# Nanobody variants against Replication factor A protein 3

The target is Replication factor A protein 3 from Mesangiospermae: MDTSSPSPFVNGETLKIFVGRRVRTVVQVQRNEGGVLVGQSTDGHQLTIRGATDAPESPHYMEVIGIADSNQSIRAEVCTDFGENFDAGVFNGLCKLANETFKPLFL

The starting nanobody, numbered sequentially along its chain, is: EVQLVESGGGLVQPGRSLTLSCAASGFTLSTNLNGWYRQAPGKQRELVAAIIDRYKLYADSVKGRFTISRDNAKNSIYLQMNSLRPEDTALYYCAALNPRDPDDAYWGQGTQVTVSS

Predicted starting complex, target first:
Amino acid sequence: MDTSSPSPFVNGETLKIFVGRRVRTVVQVQRNEGGVLVGQSTDGHQLTIRGATDAPESPHYMEVIGIADSNQSIRAEVCTDFGENFDAGVFNGLCKLANETFKPLFL
Amino acid sequence: EVQLVESGGGLVQPGRSLTLSCAASGFTLSTNLNGWYRQAPGKQRELVAAIIDRYKLYADSVKGRFTISRDNAKNSIYLQMNSLRPEDTALYYCAALNPRDPDDAYWGQGTQVTVSS
């Protein structure tokens, strides 16, 4: 894992831009089927998280650091349980700041 | 009345430190994205640092030198600026943005930081 460079913060809308790269995102767990987790991104897209060992139960939020392997899936490297009380809209704001300018929001 | 008030700017020599403060009144800072932006003459306003929930974000140009923090009890955010350089000279703004409704954005008036020999 390259810890000297920050992983891009992504949500469902932006994941496709980073296919092949290590990303950081948050999903709300919906179900877990034998190491393949289905979760909802903070902007409402359904994502598949592969290799999510010890994933929390629905409806917990989980931070995932891993390799984006499609426009809807991530191969997990690190998963962190954030519990049930996480503000998804706040995370979407962070994604906008980290990946593009808020210039239209300042006009 | 809703206000964000920045303080702590000034004229300093390169290599020195400043701490900027931003106090909010009339609303709660911690409900949204909180940040420091700066604008130098003739340039676009740019993000310096942001704090949201458990996350902090920094512009590449300030990483390792600047630290953002928030004190929810004082309804305030801070920017510790170390190892200041002339290129850090700018008007620094405190901001609170509602990511779900940009019309709920609040900005301070700004505090000037000038780094010069």

All structures and binding effects here are computed rather than measured, and may be mistaken.

## 1. R54N

R54, in the binder's CDR2 loop, lies against target F82. What does a change to asparagine do?

Prediction: Computed binding drops sharply, and no reliable bound arrangement emerges. Asparagine may be too short to cover the ring as arginine does. The starting design stays.

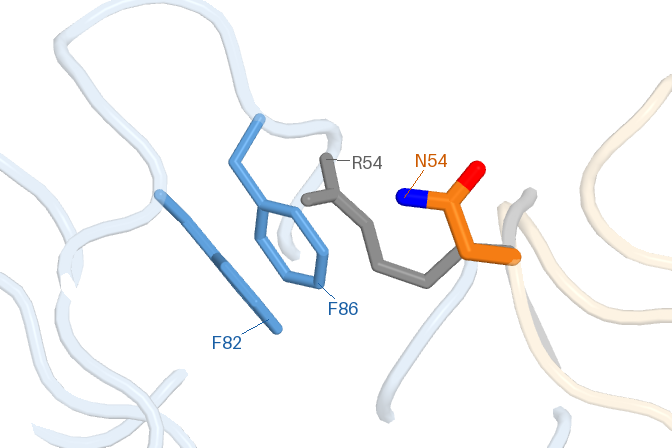
R54N laid onto the earlier pose, with the old side chain gray, the new one orange, and target F82 and F86 blue. These views use one predicted model apiece and draw its polar contacts as dashes; only those that persist from model to model count as bonds in the text.

## 2. L33W, I52K, P102V

Binder L33 in CDR1 touches target L97, I52 in CDR2 meets target V90 and L94, and P102 in CDR3 rests on target L105. How do tryptophan, lysine and valine fare in their places?

Prediction: The combination is predicted to be very harmful and is set aside. The nanobody cannot be placed with confidence. Added bulk or charge against a hydrophobic helix could be responsible, but the mutations cannot be separated.

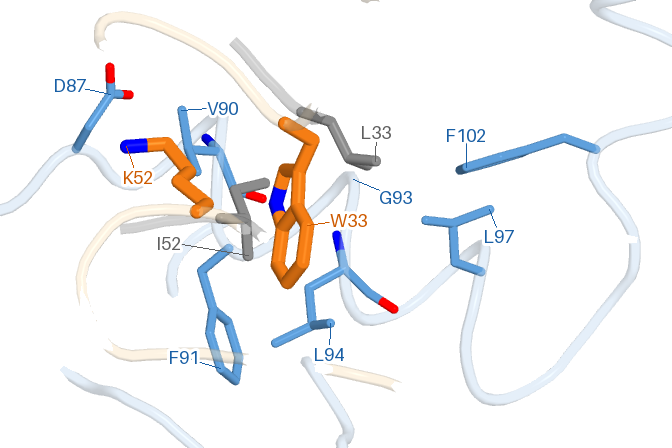
L33W and I52K laid onto the earlier pose, near target V90, L94 and L97.

## 3. P102L

Suppose only binder P102, the proline on target L105, changes. What does leucine bring?

Prediction: Computed binding goes up, making this the best design so far. The nanobody shifts: L102 packs against target K96 and L97, while framework Y37 leaves target F106. Leucine probably suits the nonpolar surface formed by the target's leucine and the hydrocarbon stem of its lysine.

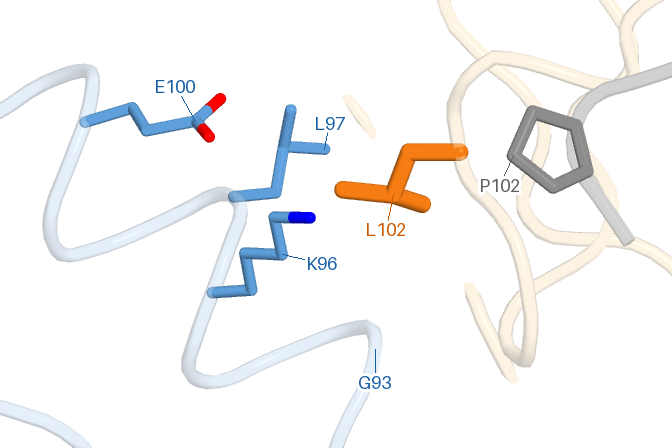
P102L near target K96 and L97, with the old binder laid onto the new pose.

## 4. I52R, Y58F, R100T

Binder I52 sits on target V90 and L94, Y58 in CDR2 has no steady partner, and R100 in CDR3 forms a salt bridge with target D87 and touches G89. What follows from arginine, phenylalanine and threonine here?

Prediction: This candidate is a far poorer predicted binder, with no dependable pose, and is dropped. Charge on a hydrophobic patch and removal of the salt bridge are both plausible causes.

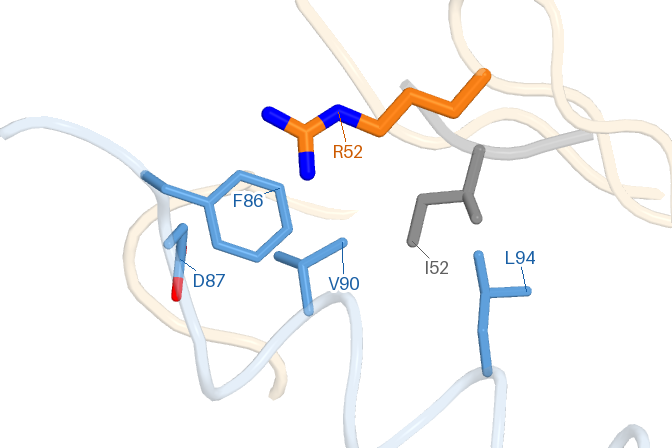
I52R near target F86, D87, V90 and L94.

## 5. Y55W

Binder Y55 in CDR2 contacts target F9, F91 and L94 and hydrogen bonds to E63. How does the larger tryptophan compare?

Prediction: Y55W is predicted to strengthen binding and joins P102L in the best design so far. W55 keeps those contacts and also reaches target V26, F82 and F86. Its broad indole seems to fill the aromatic pocket more fully while still offering E63 a hydrogen bond donor.

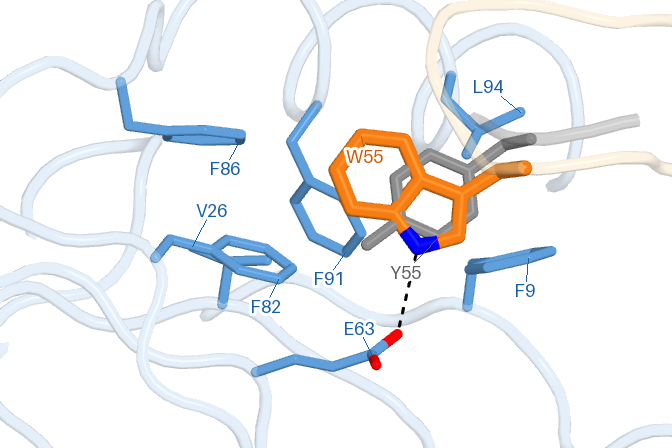
Y55W among target F9, V26, E63, F82, F86, F91 and L94.

## 6. K56T

Next door in CDR2, K56 only grazes target F9. Does a short, uncharged threonine make a difference?

Prediction: The mutation is predicted to be harmless, but brings no gain and is not kept. T56 grazes F9 too, suggesting that neither side chain contributes much.

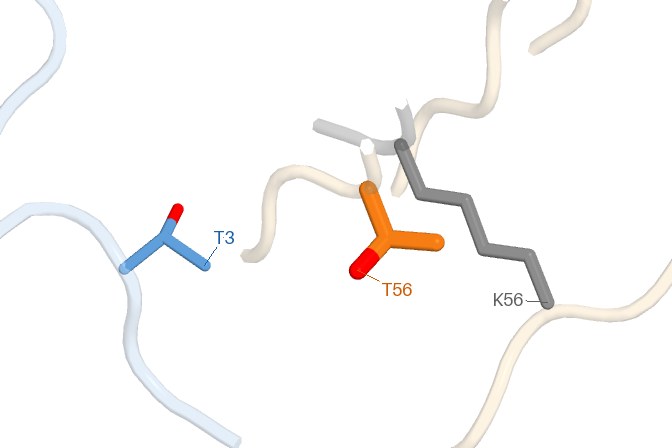
K56T beside target T3.

## 7. N34D

Binder N34 in CDR1 makes no lasting contact with the target. What if it becomes a negatively charged aspartate?

Prediction: Computed binding is about the same, so N34 stays. D34 also lacks a partner, although binder L33 now touches target L94. The charge is probably too far from the target to matter.

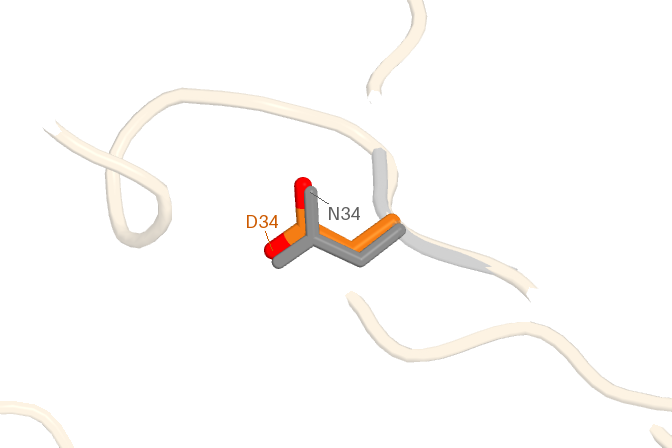
N34D, with no target residue close enough to draw.

## 8. W55L

Binder W55 occupies the pocket around target F9, F86 and F91 and hydrogen bonds to E63. How does leucine do there?

Prediction: W55L is predicted to weaken binding greatly, and tryptophan stays. L55 retains most pocket contacts but loses target V26 and E63, and binder R100 loses its salt bridge to target D87. New packing by binder L33, I52 and D53 does not compensate. Hydrophobicity alone seems insufficient in a pocket that may prefer a flat ring.

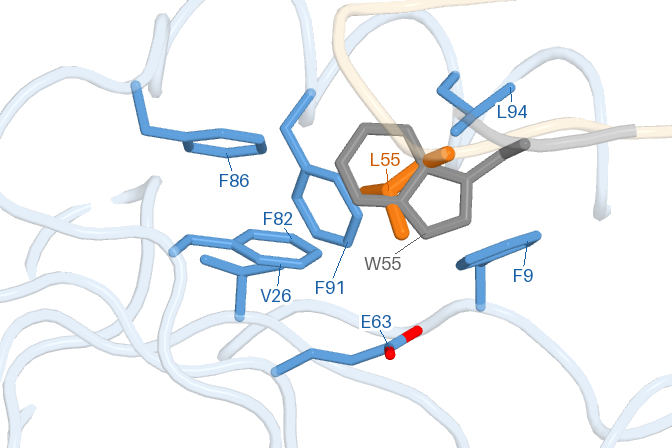
W55L among target F9, V26, E63, F86 and F91.

## 9. L102D

Binder L102 leans on target K96 and L97. What happens with an aspartate beside that lysine?

Prediction: Computed binding goes down steeply, so L102 remains. The pose moves, and D102 holds no steady contact, even with K96. Aspartate apparently gives up nonpolar packing without earning a salt bridge in return.

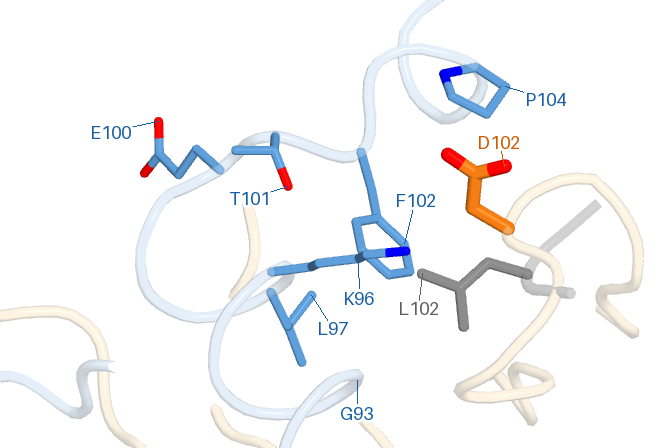
L102D near target K96, L97 and E100.

## 10. L33K

Binder L33 packs against L97 on the target's helix. How does lysine compare?

Prediction: Computed binding hardly changes, and the mutation is not adopted. K33 has no stable partner, while binder I52 picks up target L97. The original contact may be dispensable, or I52 may be covering for it.

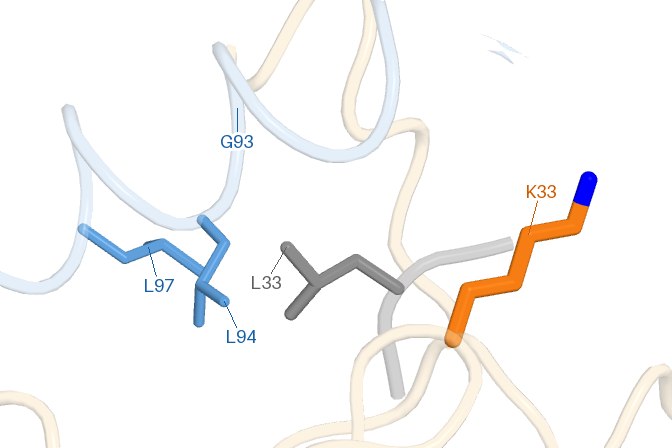
L33K near target G93, L94 and L97.

## 11. D53I

D53 in CDR2 just brushes target F86 and V90. What does hydrophobic isoleucine do beside these nonpolar residues?

Prediction: D53I is predicted to be very harmful and is discarded. I53 does pack on target V90, so the contacts do not explain the loss. One possibility is that a side chain branching so near the backbone disturbs the loop.

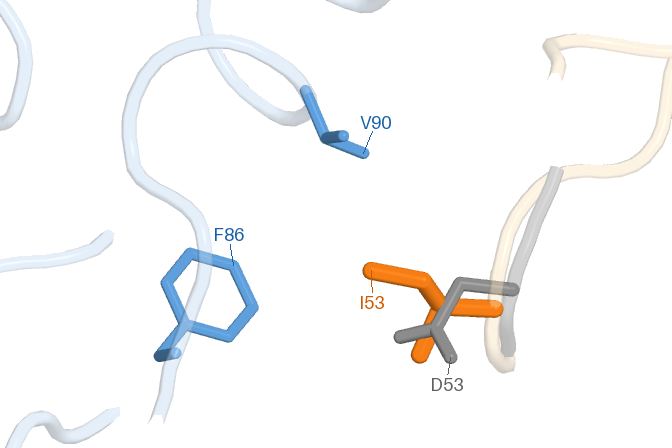
D53I beside target F86 and V90.

## 12. L57Y, R100L, L102Q

Binder L57 in CDR2 nestles against target F9, L94, L97 and A98. R100 pairs with target D87, and L102 covers target K96 and L97. Where do tyrosine, leucine and glutamine take the design?

Prediction: Computed binding falls far below the best design so far, and no credible complex forms. Crowding at 57, lost charge at 100 or added polarity at 102 could each contribute. None is kept.

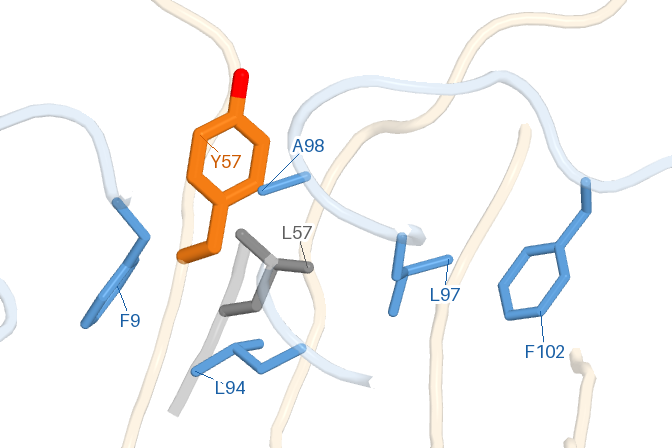
L57Y near target F9, L94, L97 and A98.

## 13. R54I, Y58L, R100Y

Binder R54 rests on target F82, Y58 skims target F102, and R100 bridges to target D87. What comes of isoleucine, leucine and tyrosine?

Prediction: This candidate is a poorer predicted binder and is passed over. I54 still meets F82, L58 has no steady contact, and Y100 hydrogen bonds to D87 and packs on target G89. A neutral hydrogen bond may not repay the salt bridge, though the other mutations could share the blame.

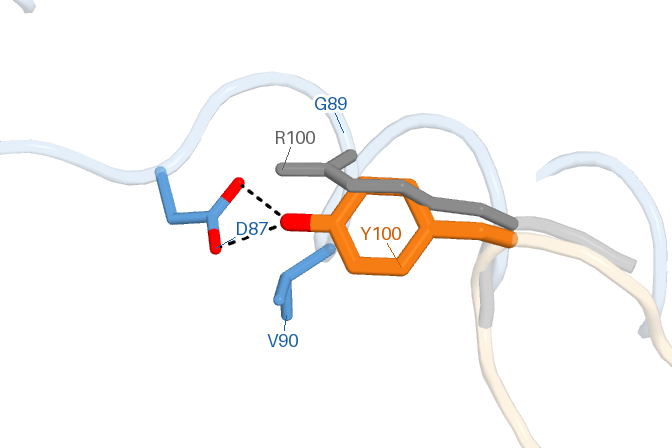
R100Y near target D87, G89 and V90.

## 14. I52L, P99G, R100N

Binder I52 contacts target V90 and L94, P99 in CDR3 lightly touches target G89, V90 and G93, and R100 pairs with target D87. How about leucine, glycine and asparagine?

Prediction: Together they are predicted to weaken binding and are not retained. L52 and G99 keep their predecessors' contacts, while N100 touches G89 without a salt bridge. Binder L33 gains target G93 and L94, and W55 adds packing on target E63. The lost charge pair or a floppier CDR3 may outweigh those gains.

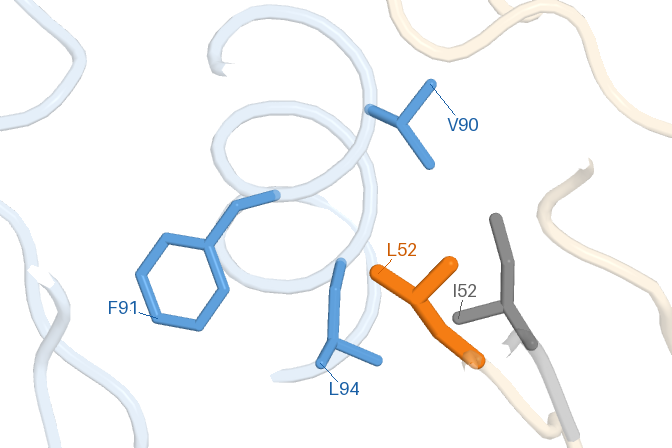
I52L beside target V90, F91 and L94.

## 15. I52A, D53L, W55F

Within CDR2, I52 lies on target V90 and L94, D53 skirts target F86 and V90, and W55 fills the aromatic pocket and bonds to target E63. What is the net effect of alanine, leucine and phenylalanine?

Prediction: Computed binding holds roughly level, and the best design so far stands. A52 keeps L94, and L53 packs on target F86, V90 and F91. F55 stays in the pocket, gaining target R24 but losing V26 and E63. Binder L33 gains target V90, G93 and L94, while R100 loses its salt bridge. Extra nonpolar packing may offset the missing polar interactions.

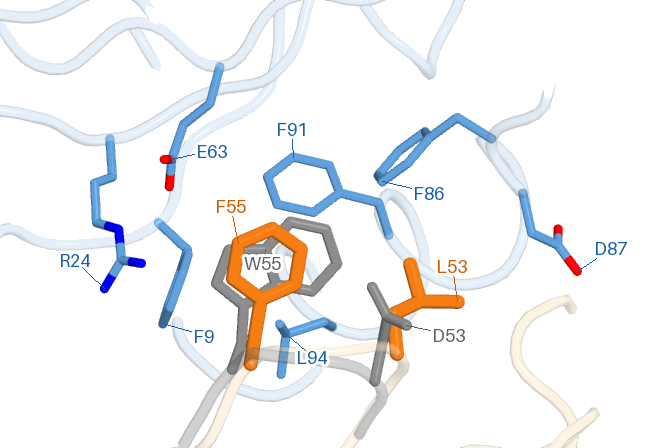
W55F and D53L near target F9, R24, E63, F86 and F91.

## 16. A50G, L57W, R100Y

A50 in CDR2 scarcely reaches target L97, binder L57 fits against target F9, L94, L97 and A98, and R100 holds target D87. What do glycine, tryptophan and tyrosine do?

Prediction: The set is predicted to weaken binding severely and is dropped, with no trustworthy pose to inspect. As in candidate 12, a large ring at 57 might not fit, but both candidates also remove R100.

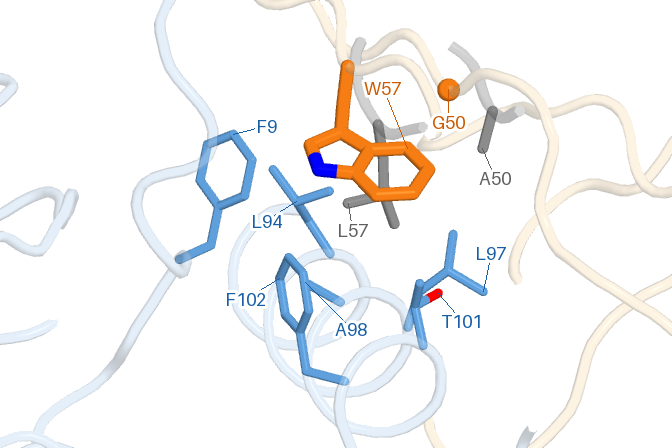
L57W and A50G near target F9, L94, L97 and A98.

## 17. L102M

Binder L102 packs on target K96 and L97. How does methionine, also hydrophobic but unbranched, compare?

Prediction: Computed binding goes down, and leucine stays. M102 keeps target L97 but loses K96, suggesting that leucine's branched shape spans this patch better.

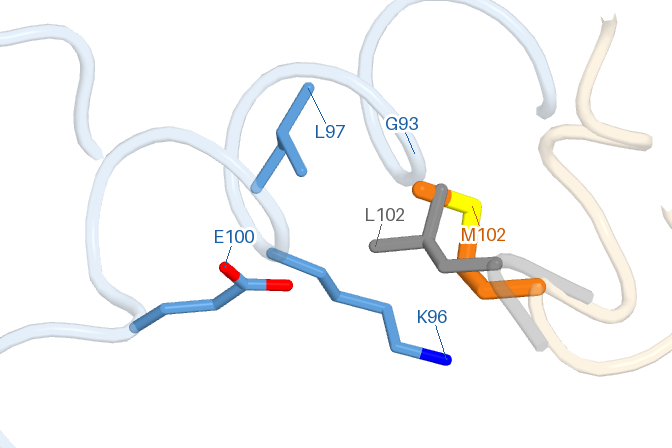
L102M near target G93, K96, L97 and E100.

## 18. L33I, I52A, K56T

Binder L33 touches target L97, I52 meets target V90 and L94, and K56 brushes target F9. What results from isoleucine, alanine and threonine together?

Prediction: The combination is predicted to be helpful and is carried forward. I33 packs on target G93, A52 keeps only L94, and T56 still brushes F9. The binder's own L97, in CDR3, now meets target L97. A smaller residue at 52 may let the helix settle differently, but no mutation can claim the gain: K56T alone and I52A in other company both leave computed binding about level.

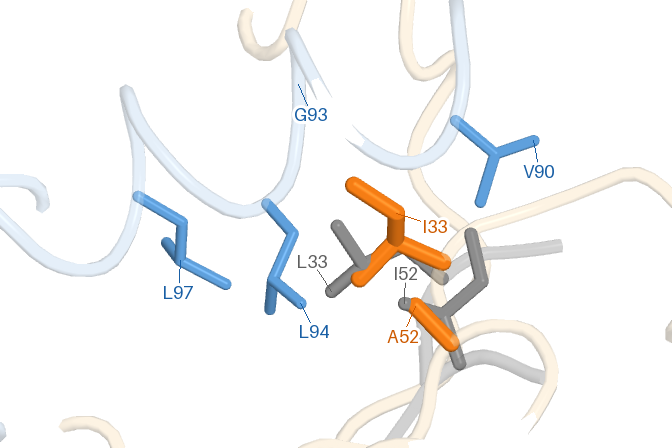
L33I and I52A near target V90, G93, L94 and L97.

## The best design

Candidate 18 is the best overall and a far better predicted binder than the start, with a confidently modelled interface. It carries L33I, I52A, Y55W, K56T and P102L.

Its sequence is: EVQLVESGGGLVQPGRSLTLSCAASGFTLSTNINGWYRQAPGKQRELVAAIADRWTLYADSVKGRFTISRDNAKNSIYLQMNSLRPEDTALYYCAALNPRDLDDAYWGQGTQVTVSS

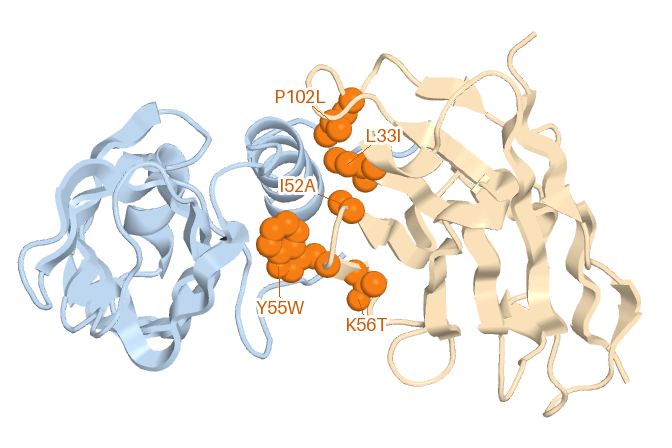
The final complex, with the target pale blue, the binder pale orange, and side chains that differ from the start as orange spheres.

## What does this target want from a binder?

The predictions favor a large aromatic residue at binder position 55, ideally tryptophan, which packs among target F9, V26, F82, F86, F91 and L94 and hydrogen bonds to E63. They also favor leucine at binder 102, against target K96 and L97, and arginine at binder 54, over target F82.

Binder L57 on the helix and R100 opposite target D87 look worth keeping, although both are changed only in combinations. The best design also places I33, A52 and P99 against target G93, L94 and V90, suggesting that modest nonpolar side chains suit this helix face. Binder positions 33, 34 and 56 each tolerate a change in charge.

The predictions argue against asparagine at 54, leucine at 55, isoleucine at 53, and aspartate or methionine at 102. Less certainly, they disfavor positive charge at 52 and large rings at 57. On this largely hydrophobic surface, a side chain's shape appears to matter as much as its hydrophobicity.